# Substitutions in an antibody against a KTSC domain-containing protein

Our target is a KTSC domain-containing protein: MDRTAVRSREIALIGYDENTRVLEVTFRRGGVYRFKNVPADMHHKLIHAESIGTFFSGEIKGRYDYEKIS

Our starting antibody Fv, numbered sequentially along each chain, is: VH: QVQLQQSGPRLVRPSQTLSLTCAISGDSITSNNVFWSWIRQSPSRGLEWLGRTVVYKFLGDDYAVSVKSRITVNPDTSRNQFTLQLNSVTPEDTALYYCARVVFDYFDDEPDLDYWGQGTLVTVSS VL: QSALTQPASVSGSPGQSITISCTGTSSEIGDYFYVSWYQQHPDKAPKVLLYEDSKRPSGVSSRFSGSKSGNTASLTISGLQAEDQADYHCSSLLIDFTIVFGGGTKLTVL

Predicted complex (target, then binder):
């Protein structure tokens, strides 16, 4: 899974695996989380959002099962 | 309540190793939402973050550039504690040393450096 | 040496408001970095007052407020009281999750 740095107050790195539909997020406040069953179009919208942090909070946070991996 | 209790010698000779211990109660050193740090304070430099240890891996241990060649911070999971070892000390390492907990998690709405040890004044002198 | 810059001392009278600044480079303080503030009374460990620029922990008076603009964070104490006389420190959590502190500010209440 390739991880890309992003411009966000909340998020440092985003990775996505289309085969497993796993979204990985590294937060600037700490924690690396994997969000399960995230559609590829949701990932695409996230990384192209005007505010990545606002999009994550509004559209992803609380809508997908997740686990903290670090 | 989380409590950090420090122990260790208060006088260390130049060129020797400064070793301090921080015992944790009310939390676990293995908690994946925090990391454990040492900080020192002197009149000339104020507060200075020295380094951290993280049992739950991704971030890893890391240290301030000013001491990186001489310092280790190690966890002891069996005793729920962590240690500072600062090698080759000089009088410039004389300071009040603190251990502290740092909240490291987006989903925990808690302050950074929320719990501190009581402090240990370490003098490096002949 | 990347210490954040604070004034060495500030003073105020009871009931007044005072502001303490904390300035760094764009790689130390900026939009993507979290600033915390600590109060330290003599012979005691620092105690967190503010985190994430402006959030107050439970039990911290609303007289303490924080803001950040550009590369400068500010702590404001309103309704100054005698017990506010202490040292005040800022810190920033850097992109590599290391921590830097300001030089500290001694507040005197006259």
């Amino acid at each position: 899974m390739d991880r890309t740095a992003v411009r966000s107050r909340e998020i440092a790195l985003i990775g996505y695996d289309e085969n497993t539909r796993v979204l990985e997020v590294t937060f600037r406040r700490g924690g690396v989380y994997r969000f399960k069953n995230v559609p590829a179009d949701m990932h695409h919208k996230l990384i192209h959002a005007e505010s990545i942090g606002t999009f994550f909070s509004g559209e992803i946070k609380g809508r997908y099962d997740y686990e903290k991996i670090s | 309540q989380v409590q950090l209790q420090q122990s260790g010698p208060r006088l260390v000779r130049p060129s020797q190793t400064l070793s301090l211990t921080c015992a944790i109660s009310g939390d676990s050193i293995t908690s994946n939402n925090v990391f454990w740090s040492w900080i020192r304070q002197s009149p000339s430099r104020g507060l200075e973050w020295l380094g951290r240890t993280v049992v739950y891996k991704f971030l890893g241990d890391d240290y301030a550039v000013s001491v990186k060649s001489r310092i280790t911070v190690n966890p002891d999971t069996s005793r729920n504690q962590f240690t500072l070892q600062l090698n080759s000390v000089t009088p410039e390492d004389t300071a009040l040393y603190y251990c502290a907990r740092v909240v490291f998690d987006y989903f925990d709405d808690e302050p950074d450096l929320d719990y501190w040890g009581q402090g240990t004044l370490v003098t490096v002198s002949s | 040496q990347s210490a954040l810059t604070q004034p060495a001392s500030v003073s105020g009278s009871p009931g007044q408001s005072i502001t303490i600044s904390c300035t760094g480079t764009s790689s130390e303080i900026g939009d993507y970095f979290y600033v915390s503030w600590y109060q330290q009374h003599p012979d005691k460990a620092p105690k967190v007052l503010l985190y994430e620029d402006s959030k107050r922990p439970s039990g911290v008076s609303s007289r303490f407020s924080g803001s950040k603009s550009g590369n400068t964070a500010s702590l404001t104490i309103s309704g100054l009281q005698a017990e506010d006389q202490a040292d005040y420190h800022c810190s920033s959590l850097l992109i590599d999750f290391t921590i830097v502190f300001g030089g500290g500010t001694k507040l005197t209440v006259l």

Every structure here is predicted, and every verdict on binding is computed from those structures rather than measured.

## The heavy-chain CDR3 loop

We begin with F to V at heavy-chain position 107, where the phenylalanine rests against target Y33, F35 and K61. The variant's affinity is estimated to be lower than that of the start, so we keep F107. No reliable bound arrangement emerges, but valine is probably too short to fill this partly aromatic patch.

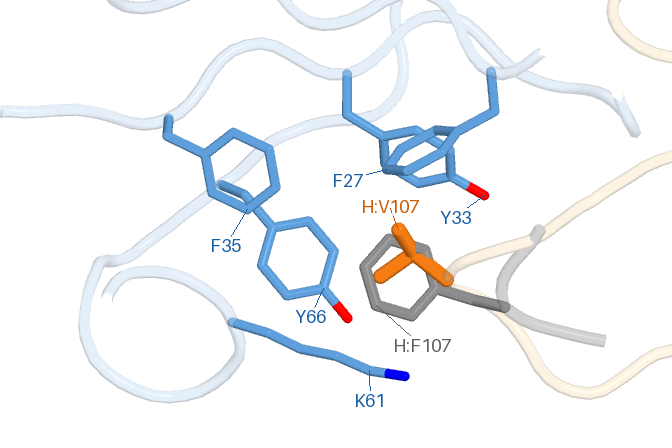
F to V at heavy-chain position 107, with the old side chain gray, the new one orange, and target F27, Y33, F35, K61 and Y66 blue. Dashes in these pictures mark polar contacts in a single prediction; some don't hold up in repeat predictions, and the text doesn't count them.

Next comes P to G at heavy-chain position 111, where the proline just grazes target R29. As a result, predicted affinity is lost. The variant cannot be placed with confidence. With so little direct contact, proline may serve to hold a loop shape that glycine loosens.

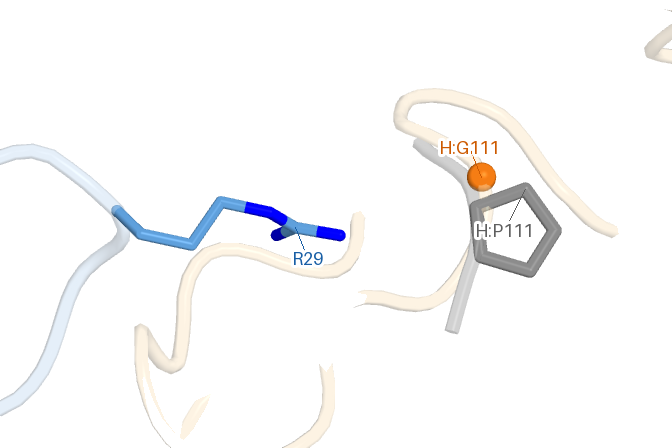
P to G at heavy-chain position 111, overlaid on the earlier pose beside target R29.

## The light-chain loops and heavy-chain CDR2

Now consider D to E at light-chain position 31, which makes a backbone hydrogen bond to target R9. If we apply it, binding is expected to go up, and this becomes the best design so far. Glutamate keeps the same bond and charge, so the contacts do not explain the gain.

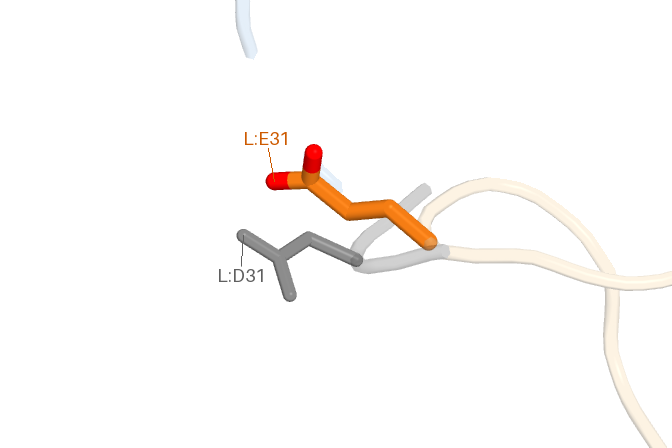
D to E at light-chain position 31, with no target residue close enough to draw.

On that background we try Y to N at heavy-chain position 56, where the tyrosine brushes target S70. This variant probably binds worse, the prediction says. Yet asparagine sits against S70 and hydrogen-bonds to it, while heavy-chain F58 gains contact with target V32. The added contacts leave the decline unexplained.

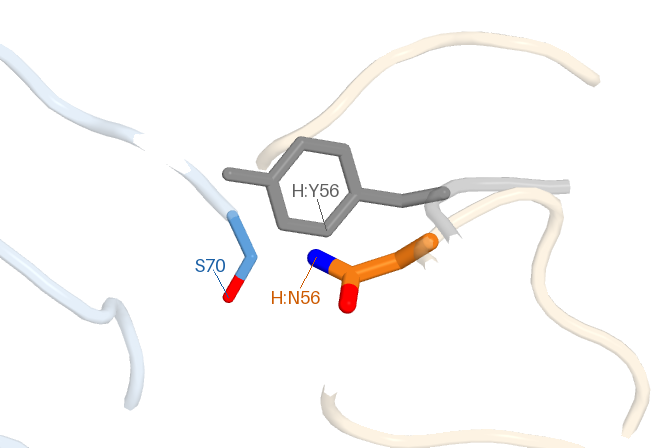
Y to N at heavy-chain position 56 near target S70, with the old binder overlaid on the new pose.

Take F to D at light-chain position 97, whose ring lies against target G30. The substitution greatly weakens predicted binding. We get no trustworthy model of the complex, but a small charged group is plausibly a poor replacement for a flat ring covering the target's backbone.

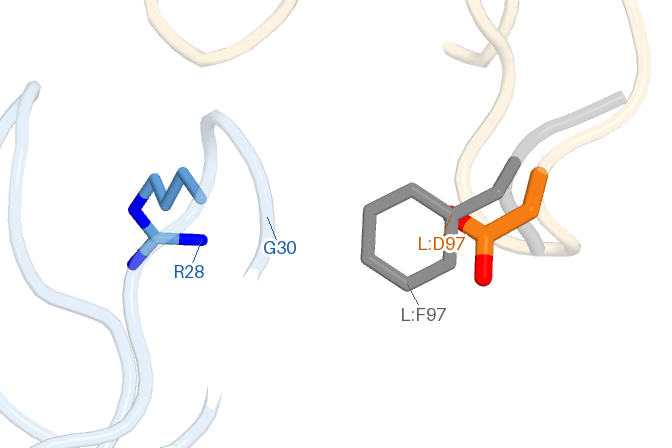
F to D at light-chain position 97, overlaid on the earlier pose beside target R28 and G30.

We assess E to K at light-chain position 52, where the glutamate lies along target R29 and forms a salt bridge with it. The design is computed to underperform the best design so far by a wide margin. Its placement is uncertain, though the likely cause is that attraction to the arginine becomes repulsion.

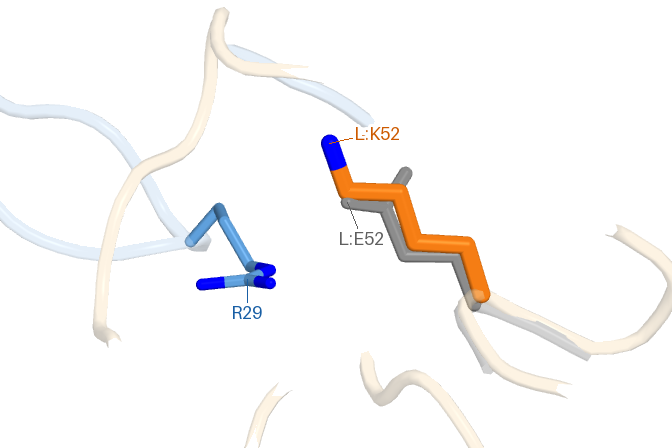
E to K at light-chain position 52, overlaid on the earlier pose beside target R29.

Next is K to S at heavy-chain position 57, where the lysine has no consistent contact with the target. Affinity is estimated to be higher than that of the best design so far, so we carry S57 forward. Serine lightly touches target S70, and heavy-chain F58 and F104 gain contacts with target V32 and R29, respectively. Light-chain Y34 comes away from target R28, and light-chain F97 from target G30. Removing a long, positive side chain may let the antibody settle differently on this basic surface.

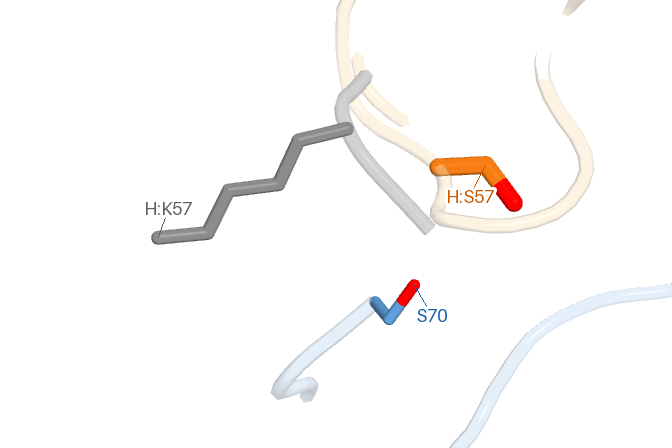
K to S at heavy-chain position 57 near target S70, with the old binder overlaid on the new pose.

## The CDR1 loops

We turn to N to Y at heavy-chain position 32. The asparagine rests on target K68 and makes a backbone hydrogen bond to it. With this substitution, modelled affinity is lost. Tyrosine only skims K68 and the bond disappears, suggesting the ring is too bulky. Elsewhere, heavy-chain Y56 loses contact with target S70, and light-chain Y34 regains target R28.

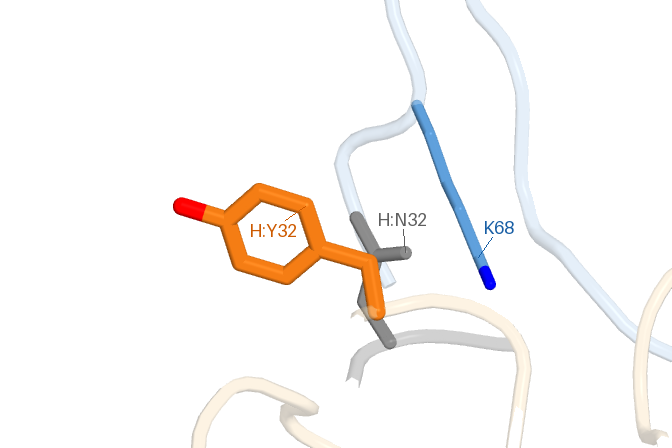
N to Y at heavy-chain position 32, beside target K68.

Now we take E to D at light-chain position 31, undoing the earlier substitution at this backbone contact with target R9. If we do so, binding is predicted to go down, so E31 stays. The hydrogen bond survives, while heavy-chain Y56 again leaves target S70 and light-chain Y34 returns to target R28. Glutamate is thus preferred on both backgrounds, for no clear structural reason.

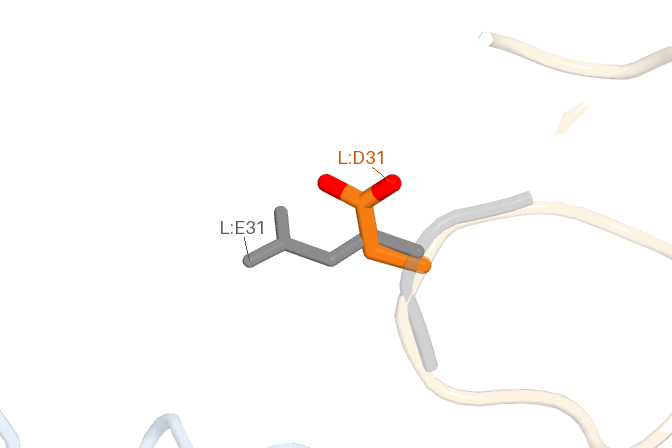
E to D at light-chain position 31, with no target residue near enough to show.

## Around target R28 and R29

Consider E to M at light-chain position 52, the salt-bridge partner of target R29. By the computation, this variant probably binds worse. Methionine still lies against R29 but cannot pair with its charge, and heavy-chain F107 loses contact with target F27. Charge seems to matter here: negative ranks above neutral, and positive fares worst.

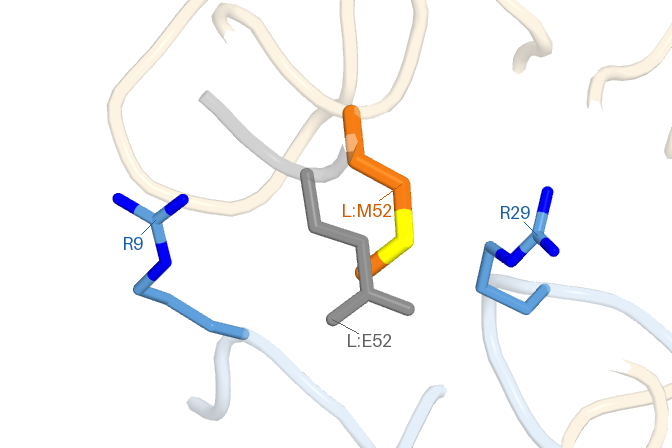
E to M at light-chain position 52, with target R9 and R29.

Then comes I to L at light-chain position 95, where the isoleucine scarcely reaches target R28. The substitution strengthens predicted binding, and L95 joins the best design so far. Leucine settles against R28, although heavy-chain Y56 loses contact with target S70. The two side chains are the same size, so branching farther from the backbone probably fits the arginine better.

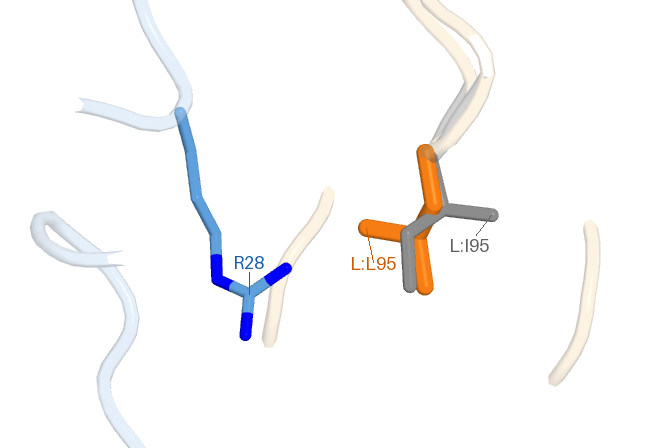
I to L at light-chain position 95, beside target R28.

We assess F to S at heavy-chain position 104, whose ring covers target R29 and G30. In the prediction, this design underperforms the best design so far. Serine hydrogen-bonds to the backbone of R29, which apparently does not repay the lost packing.

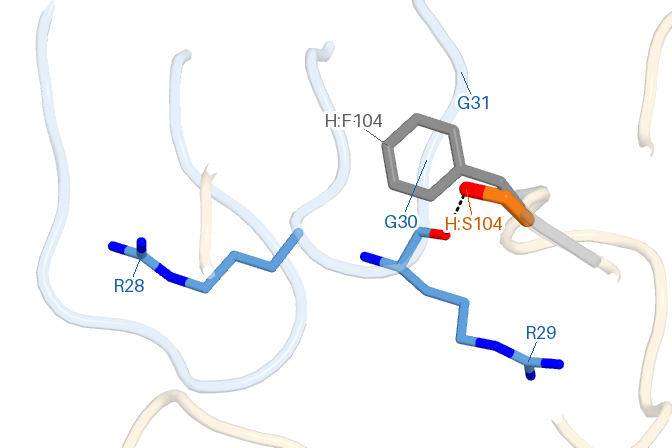
F to S at heavy-chain position 104, with target R28, R29, G30 and G31.

## Across the target's basic surface

Next is N to D at heavy-chain position 32, which touches target K68 and hydrogen-bonds to it through the backbone. Affinity is estimated to be close to that of the best design so far, so we keep N32. Aspartate preserves the bond and exchanges packing for a salt bridge, seemingly an even trade for a side chain of similar size.

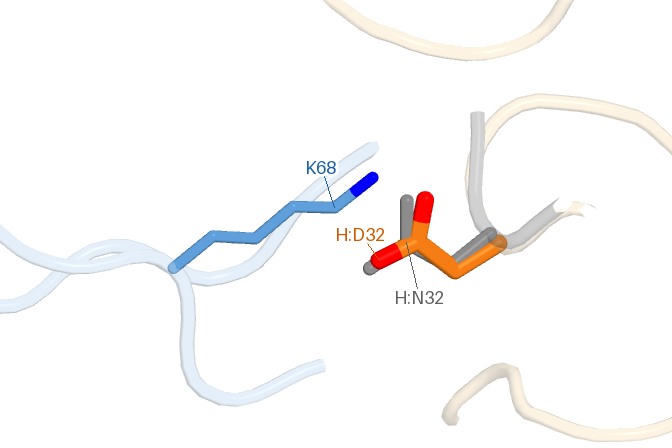
N to D at heavy-chain position 32, beside target K68.

Now try Y to D at light-chain position 32. The tyrosine hydrogen-bonds to target R7 and spreads over target R7, S8, R9 and R28. Predicted affinity is neither gained nor lost, and Y32 stays. Aspartate touches only R9, but its negative charge among the arginines may offset the lost contacts.

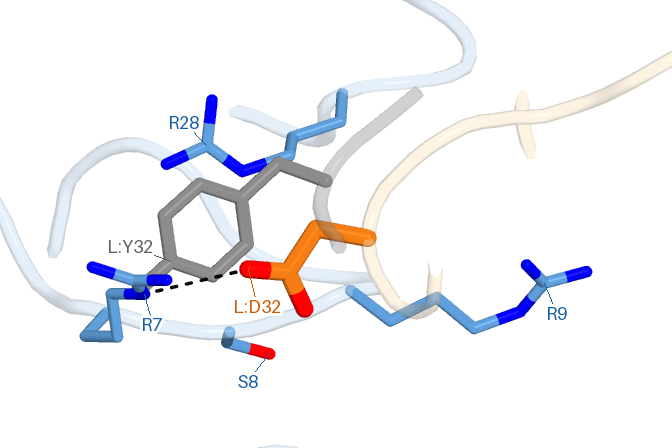
Y to D at light-chain position 32, with target R7, S8, R9 and R28.

Nearby we try Y to E at light-chain position 34. This tyrosine lies against target R9 and R29 and hydrogen-bonds to the backbone of R9. If we make the substitution, binding is expected to go down sharply. Glutamate stays against R29 and forms a salt bridge, but gives up R9. Backbone hydrogen bonds also vanish from heavy-chain F58 to target S70, heavy-chain V103 to target R29, and light-chain F33 to target R9. The tyrosine probably helps seat the whole interface.

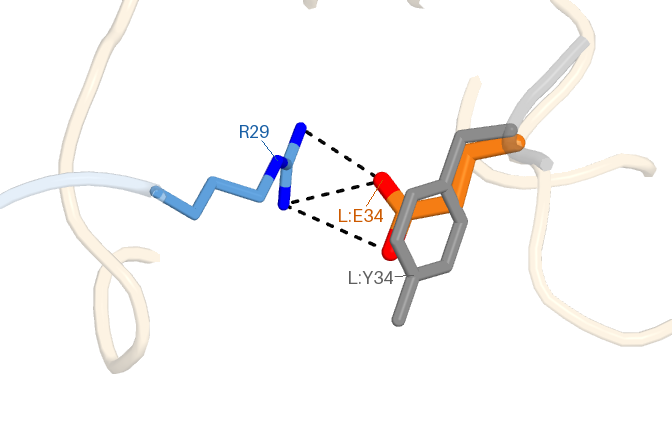
Y to E at light-chain position 34 near target R29, with the old binder overlaid on the new pose.

Consider L to Y at light-chain position 95, where the leucine leans on target R28. The variant probably binds far worse, as modelled. Tyrosine makes only glancing contact with R28, and heavy-chain F107 loses target Y66. The site seems to suit leucine's shape and to accommodate a large ring poorly.

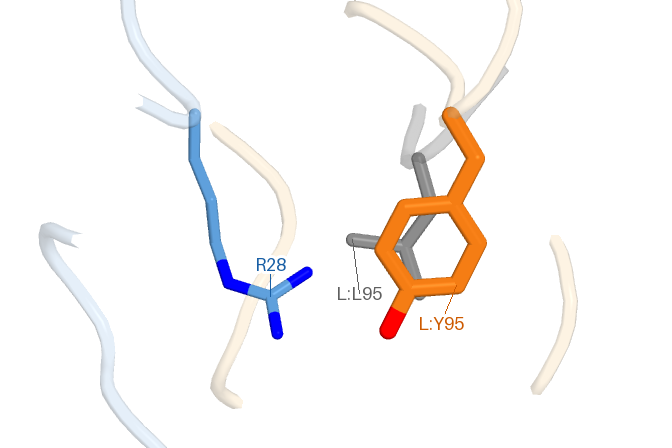
L to Y at light-chain position 95, beside target R28.

Then we have V to W at heavy-chain position 103, which makes a backbone hydrogen bond to target R29. The substitution weakens computed binding. That bond persists, and heavy-chain Y56 and S57 gain contacts with target S70, but heavy-chain D105 no longer rests against target Y33. Tryptophan's bulk may shift the loop.

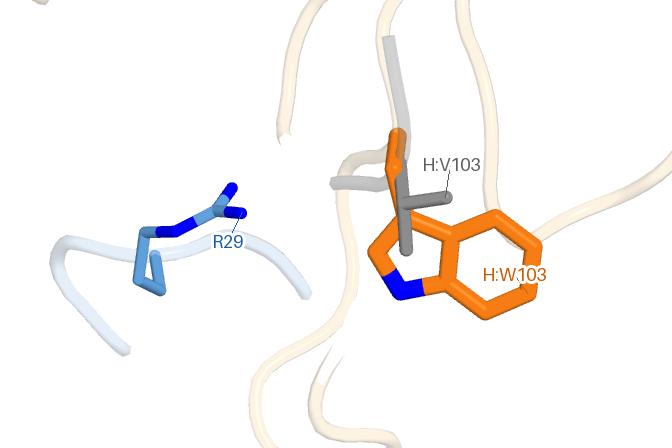
V to W at heavy-chain position 103, beside target R29.

We assess D to Q at heavy-chain position 112, where the aspartate is in marginal contact with target R29. The design is predicted to perform like the best design so far, so D112 stays. Glutamine has no steady partner. Heavy-chain Y56 and S57 engage target S70, while light-chain K55 approaches the like-charged target R29. Heavy-chain N32 and F107 lose packing against target K68 and F27, respectively, and heavy-chain V103 loses its bond to R29. These shifts may roughly cancel.

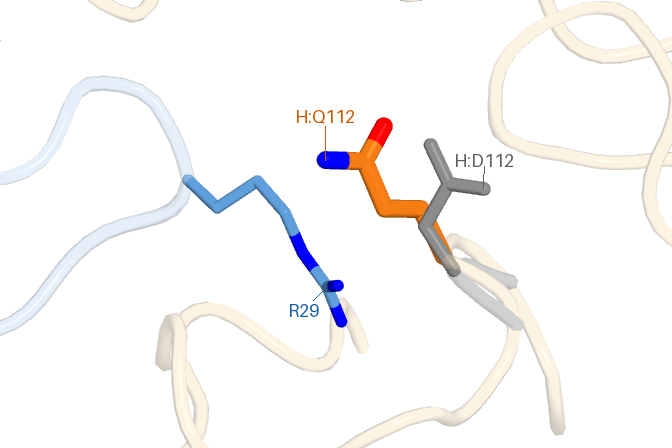
D to Q at heavy-chain position 112, beside target R29.

## The whole interface

The best design overall carries K to S at heavy-chain position 57, D to E at light-chain position 31 and I to L at light-chain position 95. Its predicted binding is far better than that of the start, and its interface is modelled with moderate confidence.

Its sequence is: VH: QVQLQQSGPRLVRPSQTLSLTCAISGDSITSNNVFWSWIRQSPSRGLEWLGRTVVYSFLGDDYAVSVKSRITVNPDTSRNQFTLQLNSVTPEDTALYYCARVVFDYFDDEPDLDYWGQGTLVTVSS VL: QSALTQPASVSGSPGQSITISCTGTSSEIGEYFYVSWYQQHPDKAPKVLLYEDSKRPSGVSSRFSGSKSGNTASLTISGLQAEDQADYHCSSLLLDFTIVFGGGTKLTVL

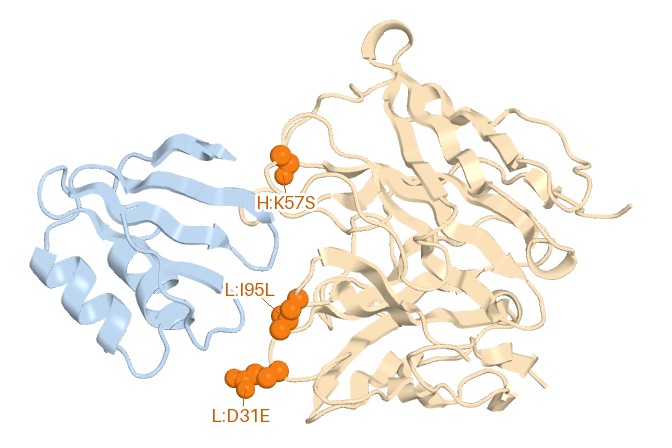
The final complex, with the target pale blue, the antibody pale orange, and side chains that differ from the start as orange spheres.

So what does this target want? The predictions favor aromatic rings at heavy-chain F104 and F107 and light-chain Y34 and F97, covering the target's arginine-bearing loops and its patch around Y33. They favor a negative charge at light-chain 52 for target R29, and leucine at light-chain 95 for target R28. Heavy-chain D105 and Y106 also make extensive contacts, though neither is varied here.

In supporting positions, they favor light-chain E31 and heavy-chain Y56, S57 and P111, with a compact N or D at heavy-chain 32. They argue against a positive charge at light-chain 52, and against large rings at heavy-chain 32 and 103 or light-chain 95. And although the site is rich in arginine, they discourage trading rings for acids: light-chain 32 tolerates the exchange, but at light-chain 34 and 97 the predicted cost is large.